The target is a type II toxin-antitoxin system VapC family toxin from Verrucomicrobiales.

Target sequence: MDYLLDTHTLLRALFEPTKLGKKTRKLIEDTLNSIHVSPISYWEISLKHGLGKLILPKTDPSEIPQACRDQGFTASPASADVLSTFHQLPVNADHRDPFKRLIIWQAIQNGHALVSRDRSMAFYIDHGLKLAK

Starting antibody Fv, numbered sequentially along each chain: VH: DVKLVESGGGLVKLGGSLKLSCAASGFTFSKYHMSWVRQTPEKRLELVAVIYKDGNKIYYPDTVKGRFTISRDNAQNTLYLQMSSLKSEDTALYYCARDNGFPLPAMDYWGQGTTLTVSS VL: DVVMTQTPLSLPVSLGDQASISCRSSQSVEDIYSIKLLHWYLQKPGQSPKLLIYKEALRFSGVPDRFSGSGSGTDFTLKISRVEAEDLGVYFCSQLYGDRETFGGGTKLEIK

A model of the two together, with the target as the first chain:
Amino acid sequence: MDYLLDTHTLLRALFEPTKLGKKTRKLIEDTLNSIHVSPISYWEISLKHGLGKLILPKTDPSEIPQACRDQGFTASPASADVLSTFHQLPVNADHRDPFKRLIIWQAIQNGHALVSRDRSMAFYIDHGLKLAK
Amino acid sequence: DVKLVESGGGLVKLGGSLKLSCAASGFTFSKYHMSWVRQTPEKRLELVAVIYKDGNKIYYPDTVKGRFTISRDNAQNTLYLQMSSLKSEDTALYYCARDNGFPLPAMDYWGQGTTLTVSS
Amino acid sequence: DVVMTQTPLSLPVSLGDQASISCRSSQSVEDIYSIKLLHWYLQKPGQSPKLLIYKEALRFSGVPDRFSGSGSGTDFTLKISRVEAEDLGVYFCSQLYGDRETFGGGTKLEIK
């Protein structure tokens, strides 16, 4: 099963695995699953770190891609087609974070199930999003 | 085996200067952040300085900022702490510690320490 | 500034007892991606500190499974299921936030 992590779940998996739910931790650790990471997450982390809005413990954002490879996570590209068609993702009345919305769109376009704790993701099921159980 | 050996401690007068060294062996020094941590006579542990593996980022707490300088020589596998304007509260046992950085940002190996005593 | 408060300061035990050590963070800053890591170190008599538990609950290499860490929010606990003589010493918690690491005052585990 192919899963895409949102940025929050990625950071939990890397730094605070005990704060993942039992089901999510088991899903990520199961070697039969392919765990994907979006370049949008790397950009979000780097941007917010530079603005002082994301504080990493003794870690530079440039280390995150290798850390993901070492965990066996798969780099899942955000193709030009994903990026240029992002406008086709319907706008939720709550006007979600653009990083999160891009990751959702990537998950839809690639057929990956999104791993997220955000309840508002249910809106996107009607638009082709698969959510990890 | 990971080995960290601190040296250079001694007795120094108020306002004086001293340089500590830490010789590292048994691991690839340039892949690790390094830290100085001191243990006061009251046995409290206090971070003194952190230097990242490539030397490009350094952190000092306010208690030592401007008085202490951490540096490293990755070719010689040596960590340094240059201390100046020493105060009585700087009296402590100074440990060199290896810091993994990501994915395990913790000080996993500590040396035996070298003692600094600041006298009036 | 973060203050790490450990209780008790001294914990007398008999060998084979369960021991429980508490650590509380004052938690002075919050934001969406503020990652704070909780570690435990053991300093045996005459030795330097050694990493015991990292990231709240993960045992460092060579640490026996009788040691367990837990926590939620600002409250963290280290438990030893059956104390052995080699477990005696001073336990320090620490919180890492960015590059700053702040230690608790220590808990001395000693024989009754």
């Amino acid at each position: 099963m192919d899963y895409l992590l949102d940025t929050h779940t990625l950071l939990r998996a890397l730094f605070e695995p005990t704060k993942l739910g039992k089901k999510t931790r088991k899903l990520i650790e199961d070697t039969l699953n392919s765990i994907h990471v979006s370049p949008i997450s790397y950009w979000e982390i780097s941007l917010k770190h530079g603005l002082g809005k994301l504080i990493l413990p003794k870690t530079d954002p440039s280390e995150i891609p290798q850390a993901c490879r070492d965990q066996g996570f798969t780099a899942s590209p955000a193709s030009a087609d994903v990026l240029s068609t992002f406008h086709q993702l319907p706008v939720n009345a709550d006007h979600r974070d653009p990083f999160k919305r891009l990751i959702i769109w990537q998950a839809i376009q690639n057929g990956h199930a999104l791993v997220s704790r955000d309840r508002s993701m249910a809106f996107y099921i009607d638009h082709g999003l698969k959510l990890a159980k | 085996d990971v080995k960290l050996v601190e040296s250079g401690g001694g007795l120094v007068k108020l306002g004086g200067s001293l340089k500590l060294s830490c010789a590292a062996s048994g691991f690839t020094f340039s892949k690790y952040h390094m830290s100085w941590v001191r243990q006061t006579p009251e046995k409290r542990l206090e971070l003194v300085a952190v230097i990242y593996k490539d030397g490009n980022k350094i952190y000092y707490p306010d208690t030592v900022k401007g008085r202490f300088t951490i540096s490293r020589d990755n070719a010689q596998n040596t960590l340094y702490l240059q201390m100046s304007s020493l105060k009585s509260e700087d009296t402590a046992l100074y440990y060199c510690a290896r810091d993994n950085g990501f994915p395990l940002p913790a000080m996993d190996y500590w040396g035996q320490g070298t003692t600094l005593t600041v006298s009036s | 500034d973060v203050v790490m408060t450990q209780t008790p300061l001294s914990l007398p035990v008999s060998l084979g007892d369960q021991a429980s050590i508490s650590c509380r963070s004052s938690q002075s800053v919050e934001d969406i991606y503020s990652i704070k890591l909780l570690h435990w170190y053991l300093q045996k008599p005459g030795q330097s500190p050694k990493l015991l538990i990292y990231k709240e609950a993960l045992r460092f290499s060579g640490v026996p499974d009788r040691f367990s860490g837990s926590g939620s929010g600002t409250d963290f606990t280290l438990k030893i299921s059956r104390v052995e003589a080699e477990d005696l010493g001073v336990y320090f918690c620490s919180q890492l936030y960015g590059d700053r690491e702040t230690f608790g005052g220590g808990t001395k585990l000693e024989i009754k």

All structures here are models, and all effects on binding are predictions untested by experiment.

## Mutant 1: light 56 and 98

The mutations are light Glu56Asp + Gly98Ser. Glu56 grazes target Thr18 and Lys19, while Gly98 makes a backbone-to-backbone hydrogen bond with target Lys58. The predicted consequence is preserved binding, and the starting design remains the baseline.

Both new residues repeat the old contacts. A backbone bond needs no particular side chain, which probably explains why serine can stand in for glycine.

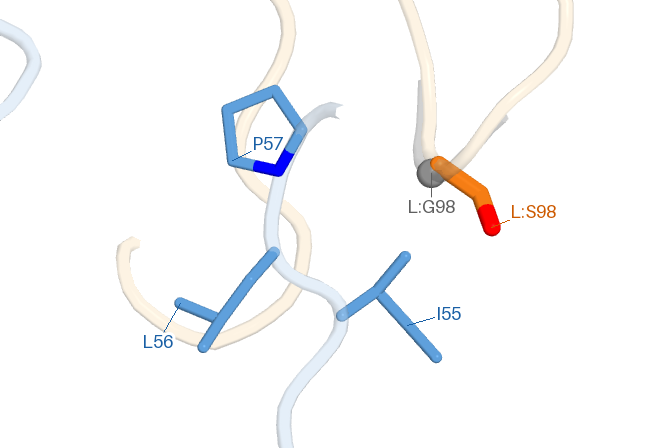
Light Gly98Ser near target Ile55, Leu56 and Pro57, with old side chains gray, new ones orange and target residues blue in all close-ups. In every panel, a dashed line is a polar contact in that particular model; some don't hold up in repeat predictions, and the text doesn't count them.

## Mutant 2: heavy 105

Heavy Pro105Asn replaces a CDR-H3 proline that rests on target Pro57. Benchmarked against the baseline, this mutant ranks higher for predicted binding and becomes the new baseline.

Asn105 lies against target Phe15 and hydrogen-bonds to Thr59 and the Pro57 backbone. Proline has no hydrogen-bond donor, so an amide likely suits this partly polar loop better. The gain comes despite two lost contacts: heavy Phe102 with target Phe15, and light Tyr33 with target Lys48.

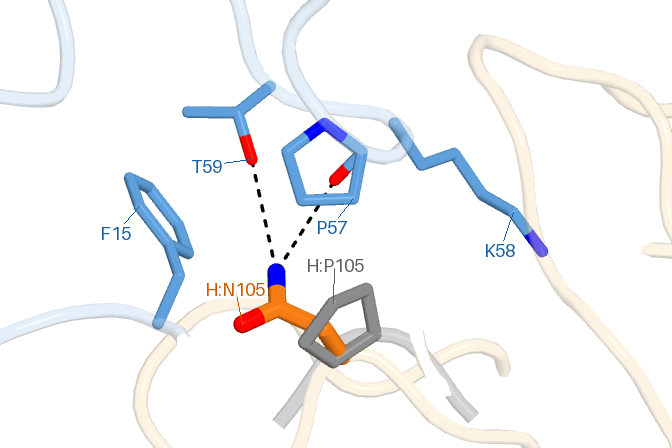
Heavy Pro105Asn with target Phe15, Pro57, Lys58 and Thr59.

## Mutant 3: heavy 101 and light 32

Next comes heavy Gly101Leu + light Ile32Pro. Gly101 has no steady partner, and Ile32 leans on target His8. For this pair, modeled binding improves, and both mutations are carried forward.

Leu101 reaches target Glu63, and Pro32 keeps the His8 contact. Heavy Phe102 also picks up target Asp70, and light Tyr33 picks up target Leu11. Leucine may bury more surface, and either replacement could stiffen its loop, but their contributions cannot be separated.

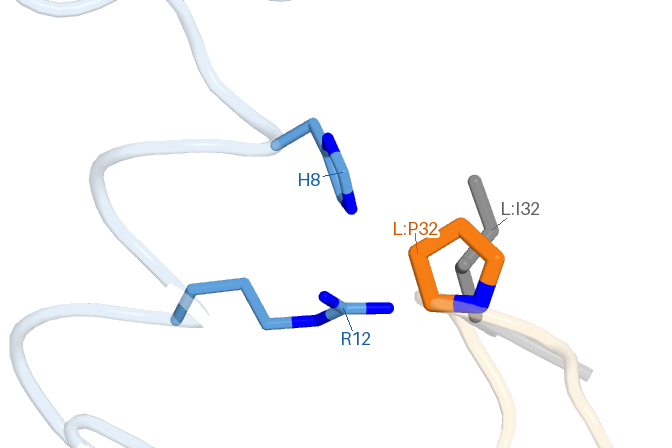
Light Ile32Pro with target His8 and Arg12.

## Mutant 4: light 34, 36 and 99

In light Ser34Ile + Lys36Val + Asp99His, the old residues only brush target Ile55, Glu16 and Lys58, respectively. Given these mutations, predicted binding stays level, so the baseline stands.

Ile34 makes a hydrophobic contact with target Ile55, while Val36 and His99 remain peripheral. Light Tyr33 gains packing against target Glu44, but light Ile35 loses target Leu11. These small shifts may cancel.

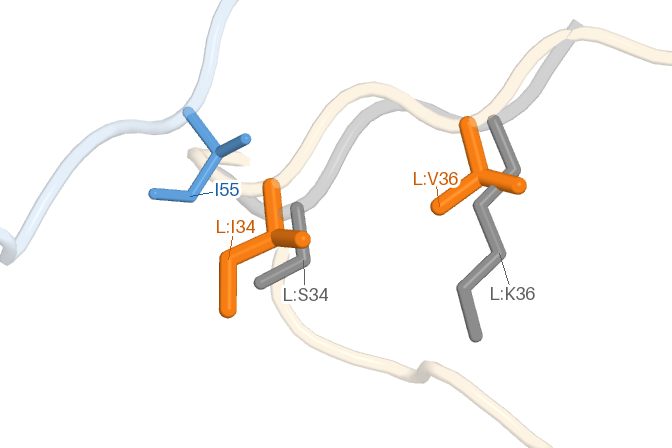
Light Ser34Ile + Lys36Val near target Ile55.

## Mutant 5: heavy 102 and light 99

This mutant is heavy Phe102Trp + light Asp99Asn. Phe102 covers target Leu14, Ala67, Asp70 and Gln71, and Asp99 skims target Lys58. Grafting the pair onto the baseline leaves its predicted grip unchanged, and neither mutation is kept.

Trp102 retains those partners, adds Phe15 and hydrogen-bonds to the Leu14 backbone. Asn99 stays marginal. The pocket apparently accepts a larger ring, but the contacts do not explain why nothing is gained.

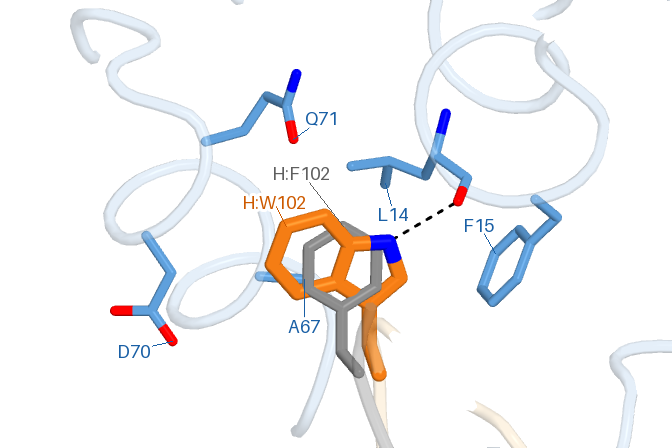
Heavy Phe102Trp with target Leu14, Phe15, Ala67, Asp70 and Gln71.

## Mutant 6: heavy 102, light 34 and 36

Heavy Phe102Ile + light Ser34Ile + Lys36Val changes that same phenylalanine, along with the two residues at the fringe of target Ile55 and Glu16. The modeled interaction benefits, and all three mutations enter the baseline.

Ile102 keeps target Leu14 and Ala67, trading Asp70 and Gln71 for Phe15 and Thr59. Ile34 again meets target Ile55, and Val36 stays peripheral. Heavy Ser35 gains a hydrogen bond to target Lys58, and light Lys55 gains one to the target Phe15 backbone. Light Leu58 reaches target Thr18, while light Leu37 loses target Phe15.

A compact, branched side chain may fit the pocket's nonpolar part better. The light pair brought no gain in mutant 4, which points toward Ile102, but that mutant also carried Asp99His, so the credit is uncertain.

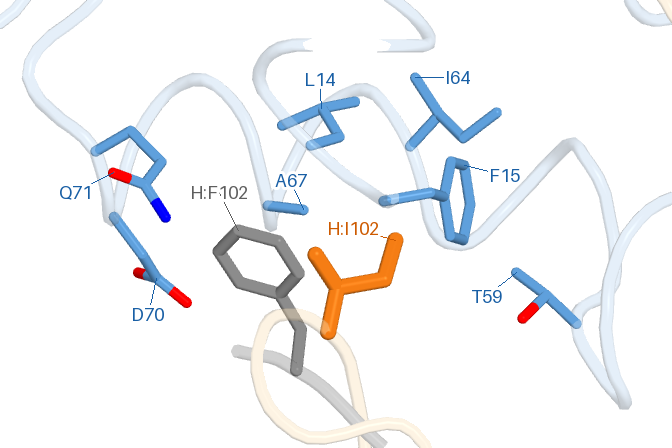
Heavy Phe102Ile with target Leu14, Phe15, Thr59, Ala67 and their neighbors.

## Mutant 7: light 96

Light Leu96Phe alters a CDR-L3 leucine lying against target Pro57 and Lys58. The consequence in the model is weakened binding, so leucine stays.

Phe96 holds Lys58 but loses Pro57. A broad, rigid ring probably cannot follow this loop as closely as leucine does.

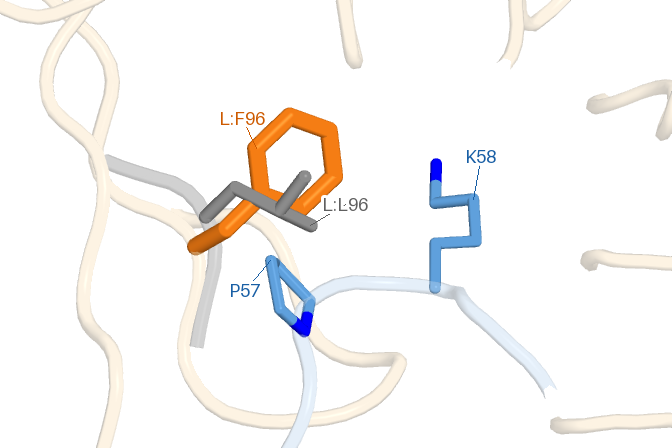
Light Leu96Phe with target Pro57 and Lys58.

## Mutant 8: heavy 57, light 56 and 57

In heavy Lys57Thr + light Glu56Tyr + Ala57Thr, the old residues make glancing contact with target His49, Lys19 and Thr18, respectively. Against the baseline, this mutant ranks about equally for predicted binding and is set aside.

Heavy Thr57 has no steady partner, light Tyr56 rests on target Lys19, and light Thr57 still only grazes target Thr18. Contacts at this rim seem to matter little.

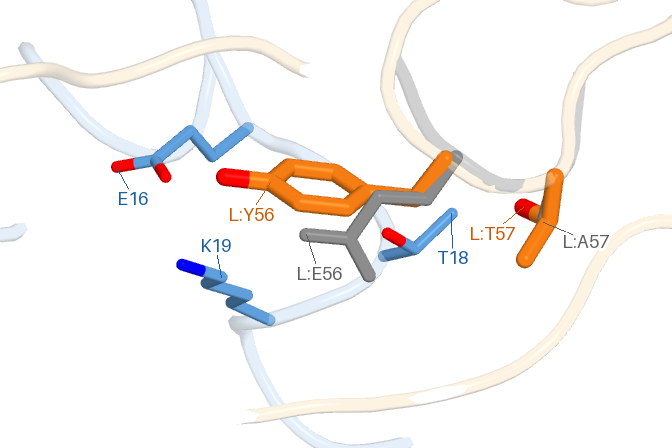
Light Glu56Tyr + Ala57Thr with target Glu16, Thr18 and Lys19.

## Mutant 9: heavy 103, light 34 and 55

The mutations are heavy Pro103Leu + light Ile34Ser + Lys55Leu. Pro103 skims target Leu14 and Gln71, and Ile34 contacts target Ile55. Lys55 lies against target Phe15 and hydrogen-bonds to the Leu14 and Phe15 backbones. Here predicted binding worsens sharply, and the baseline is retained.

Leu103 has no steady contact, Ser34 only brushes target Ile55, and Leu55 meets target Pro17 instead. Light Leu37 regains target Phe15, but heavy Ile102 loses target Leu14. The hydrogen bonds from heavy Ser35 to target Lys58 and heavy Asn105 to target Thr59 also vanish.

Leucine cannot replace lysine as a donor to backbone carbonyls, a plausible cause. Removing the proline may also unsettle CDR-H3.

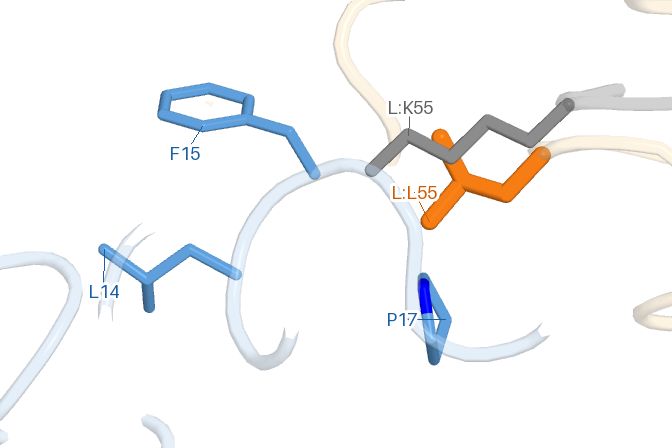
Light Lys55Leu with target Leu14, Phe15 and Pro17.

## Mutant 10: light 34, 58 and 97

In light Ile34Val + Leu58Phe + Tyr97Val, Ile34 and Tyr97 both start against target Ile55, and Leu58 against target Thr18. With these mutations, computed binding stays level, and the baseline is unchanged.

Val34 keeps its contact, Val97 largely withdraws, and Phe58 spreads across target Pro17, Thr18 and Arg25. Light Pro32 loses target His8, light Tyr33 its bond to target Glu44, and light Lys55 its bond to the target Phe15 backbone. The ring's wider coverage may offset these losses.

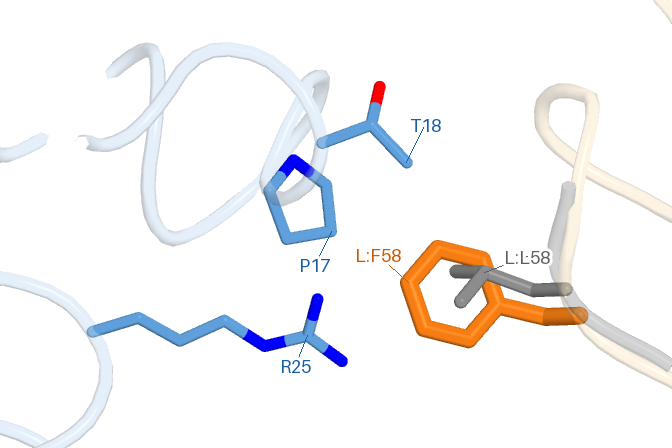
Light Leu58Phe with target Pro17, Thr18 and Arg25.

## Mutant 11: light 56

Light Glu56Ala trims a glutamate that just reaches target Lys19. Grafting it onto the baseline leaves the modeled grip as it was, and it is not adopted.

Ala56 has no steady contact. Together with the earlier aspartate and tyrosine, this suggests that the position needs neither charge nor bulk.

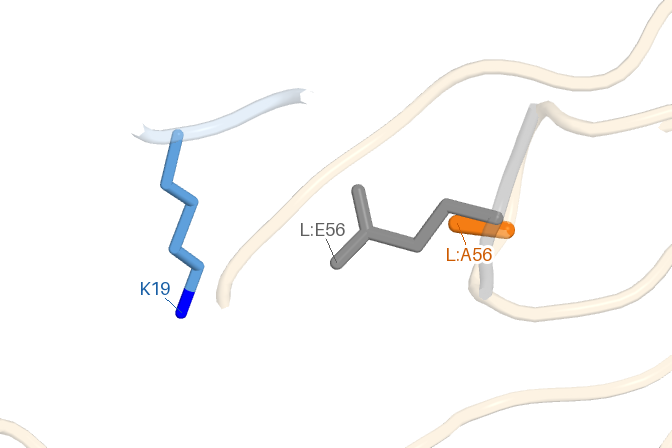
Light Glu56Ala near target Lys19.

## Mutant 12: light 35 and 98

Consider light Ile35Ser + Gly98Phe. Ile35 nestles among target Leu11, Phe15, Glu16 and Pro57, and pairs its backbone with target Ile55. Gly98 pairs with the target Lys58 backbone. The predicted interaction suffers, so both original residues stay.

Ser35 hydrogen-bonds to target Glu16 and Lys19 but gives up the packing and backbone pairing. Phe98 keeps its bond and adds contact with target Ile55. The rest of CDR-L1 finds some new partners, but light Tyr33 and Ile34 lose their links to target Ile55, and light Pro32 loses target His8.

Exposed polar bonds are probably a poor trade for a hydrophobic anchor, although Phe98 may share responsibility.

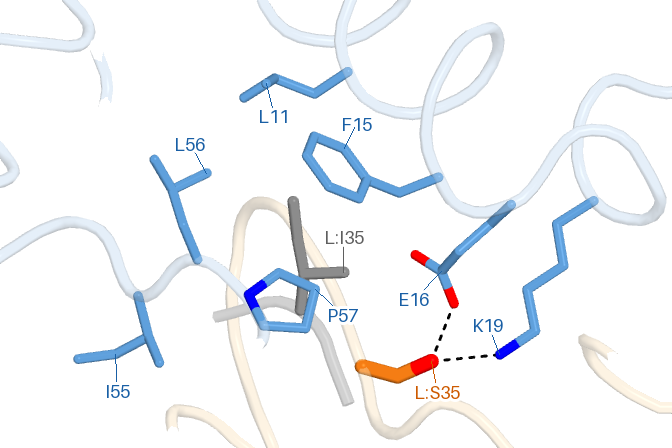
Light Ile35Ser with target Leu11, Phe15, Glu16, Lys19, Ile55 and Pro57.

## Mutant 13: heavy 52 and 102

Heavy Tyr52Ser + Ile102Asp changes two well-connected residues. Tyr52 spans target Lys58, Thr59 and Asp60 and hydrogen-bonds to the Thr59 backbone, while Ile102 contacts target Leu14, Phe15, Thr59 and Ala67. The expected consequence is weakened binding, and the baseline stays.

Ser52 has no steady partner. Asp102 keeps only Ala67 and sits against the like charge of target Asp70. Hydrogen bonds from heavy His33, heavy Ser35 and light Lys55 to target Glu63, Lys58 and Phe15, respectively, also go. Lost packing and charge repulsion could both contribute.

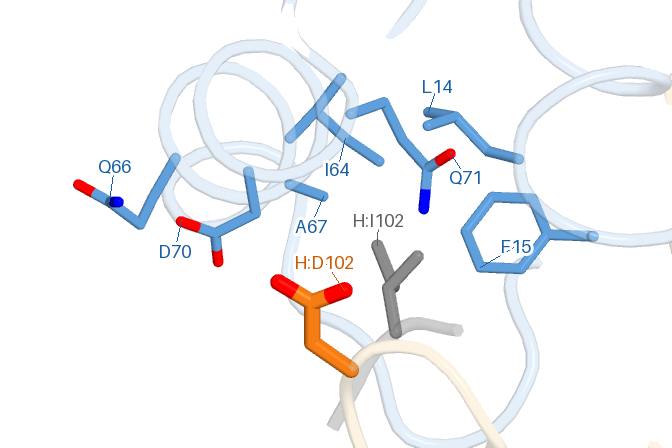
Heavy Ile102Asp with target Leu14, Phe15, Ala67, Asp70 and their neighbors.

## Mutant 14: heavy 99, light 55 and 96

This mutant is heavy Asp99Trp + light Lys55Tyr + Leu96Tyr. Asp99 forms a salt bridge with target Lys58, Lys55 bonds to the target Leu14 and Phe15 backbones, and Leu96 rests on target Pro57 and Lys58. Benchmarked against the baseline, it ranks far lower for predicted binding and is dropped.

Trp99 touches Lys58 but cannot balance its charge. Tyr55 lies against target Phe15 and Pro17, keeping only the bond to Leu14. Tyr96 nearly loses both partners, and heavy Asn105 loses its bond to target Thr59. The missing salt bridge is a likely cost, and mutant 7 suggests that a ring at light 96 adds to it.

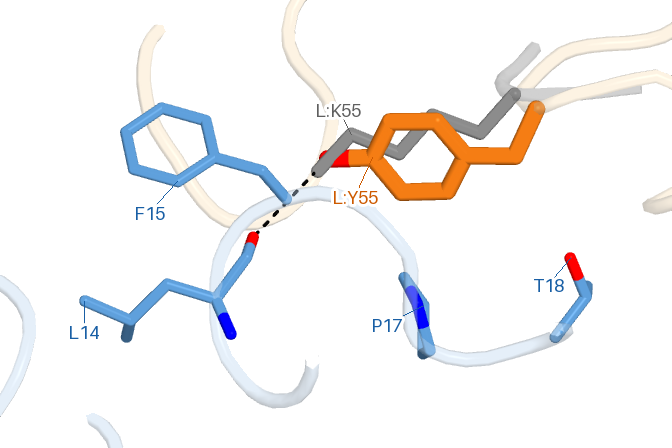
Light Lys55Tyr with target Leu14, Phe15, Pro17 and Thr18.

## The resulting design

Mutant 6 is the best design overall, with a confidently modeled interface and far better predicted binding than the start. It carries heavy Gly101Leu + Phe102Ile + Pro105Asn and light Ile32Pro + Ser34Ile + Lys36Val.

Its sequence: VH: DVKLVESGGGLVKLGGSLKLSCAASGFTFSKYHMSWVRQTPEKRLELVAVIYKDGNKIYYPDTVKGRFTISRDNAQNTLYLQMSSLKSEDTALYYCARDNLIPLNAMDYWGQGTTLTVSS VL: DVVMTQTPLSLPVSLGDQASISCRSSQSVEDPYIIVLLHWYLQKPGQSPKLLIYKEALRFSGVPDRFSGSGSGTDFTLKISRVEAEDLGVYFCSQLYGDRETFGGGTKLEIK

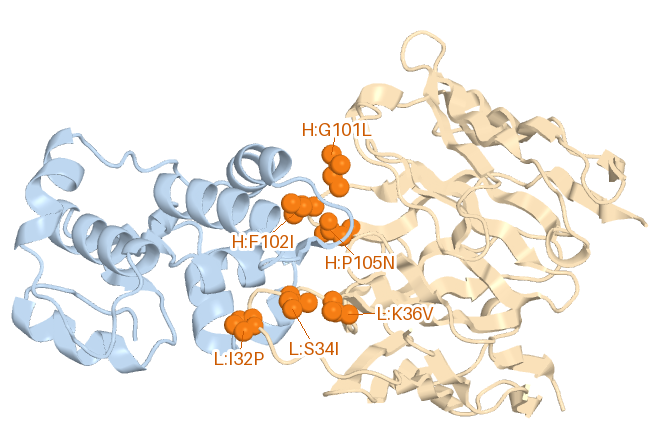
The whole final complex, with the target pale blue, the binder pale orange and side chains that differ from the start as orange spheres.

## What the predictions favor

The models center on target Lys58. They favor keeping its acidic partners, heavy Asp99 and light Glu101, and its enclosure by heavy His33, Ser35, Val50 and Tyr52. Nearby, they prefer a small amide at heavy 105 to bond with target Thr59, and leucine at light 96 to cover target Pro57.

Around target Leu11, Leu14 and Phe15, they favor hydrophobic side chains, with isoleucine at light 35 and heavy 102, plus light Lys55 as a donor to the target backbone. Light 33, 35 and 98 supply backbone pairing with target Ile55 and Lys58. Light 56 can vary freely among the residues tried.

The clearest thing to avoid is an aromatic ring at light 96. Combined mutants also argue, less directly, against an acid at heavy 102, serine at heavy 52 or light 35, and replacing heavy Asp99 or light Lys55. Extra bulk or extra contacts alone do not assure better predicted binding.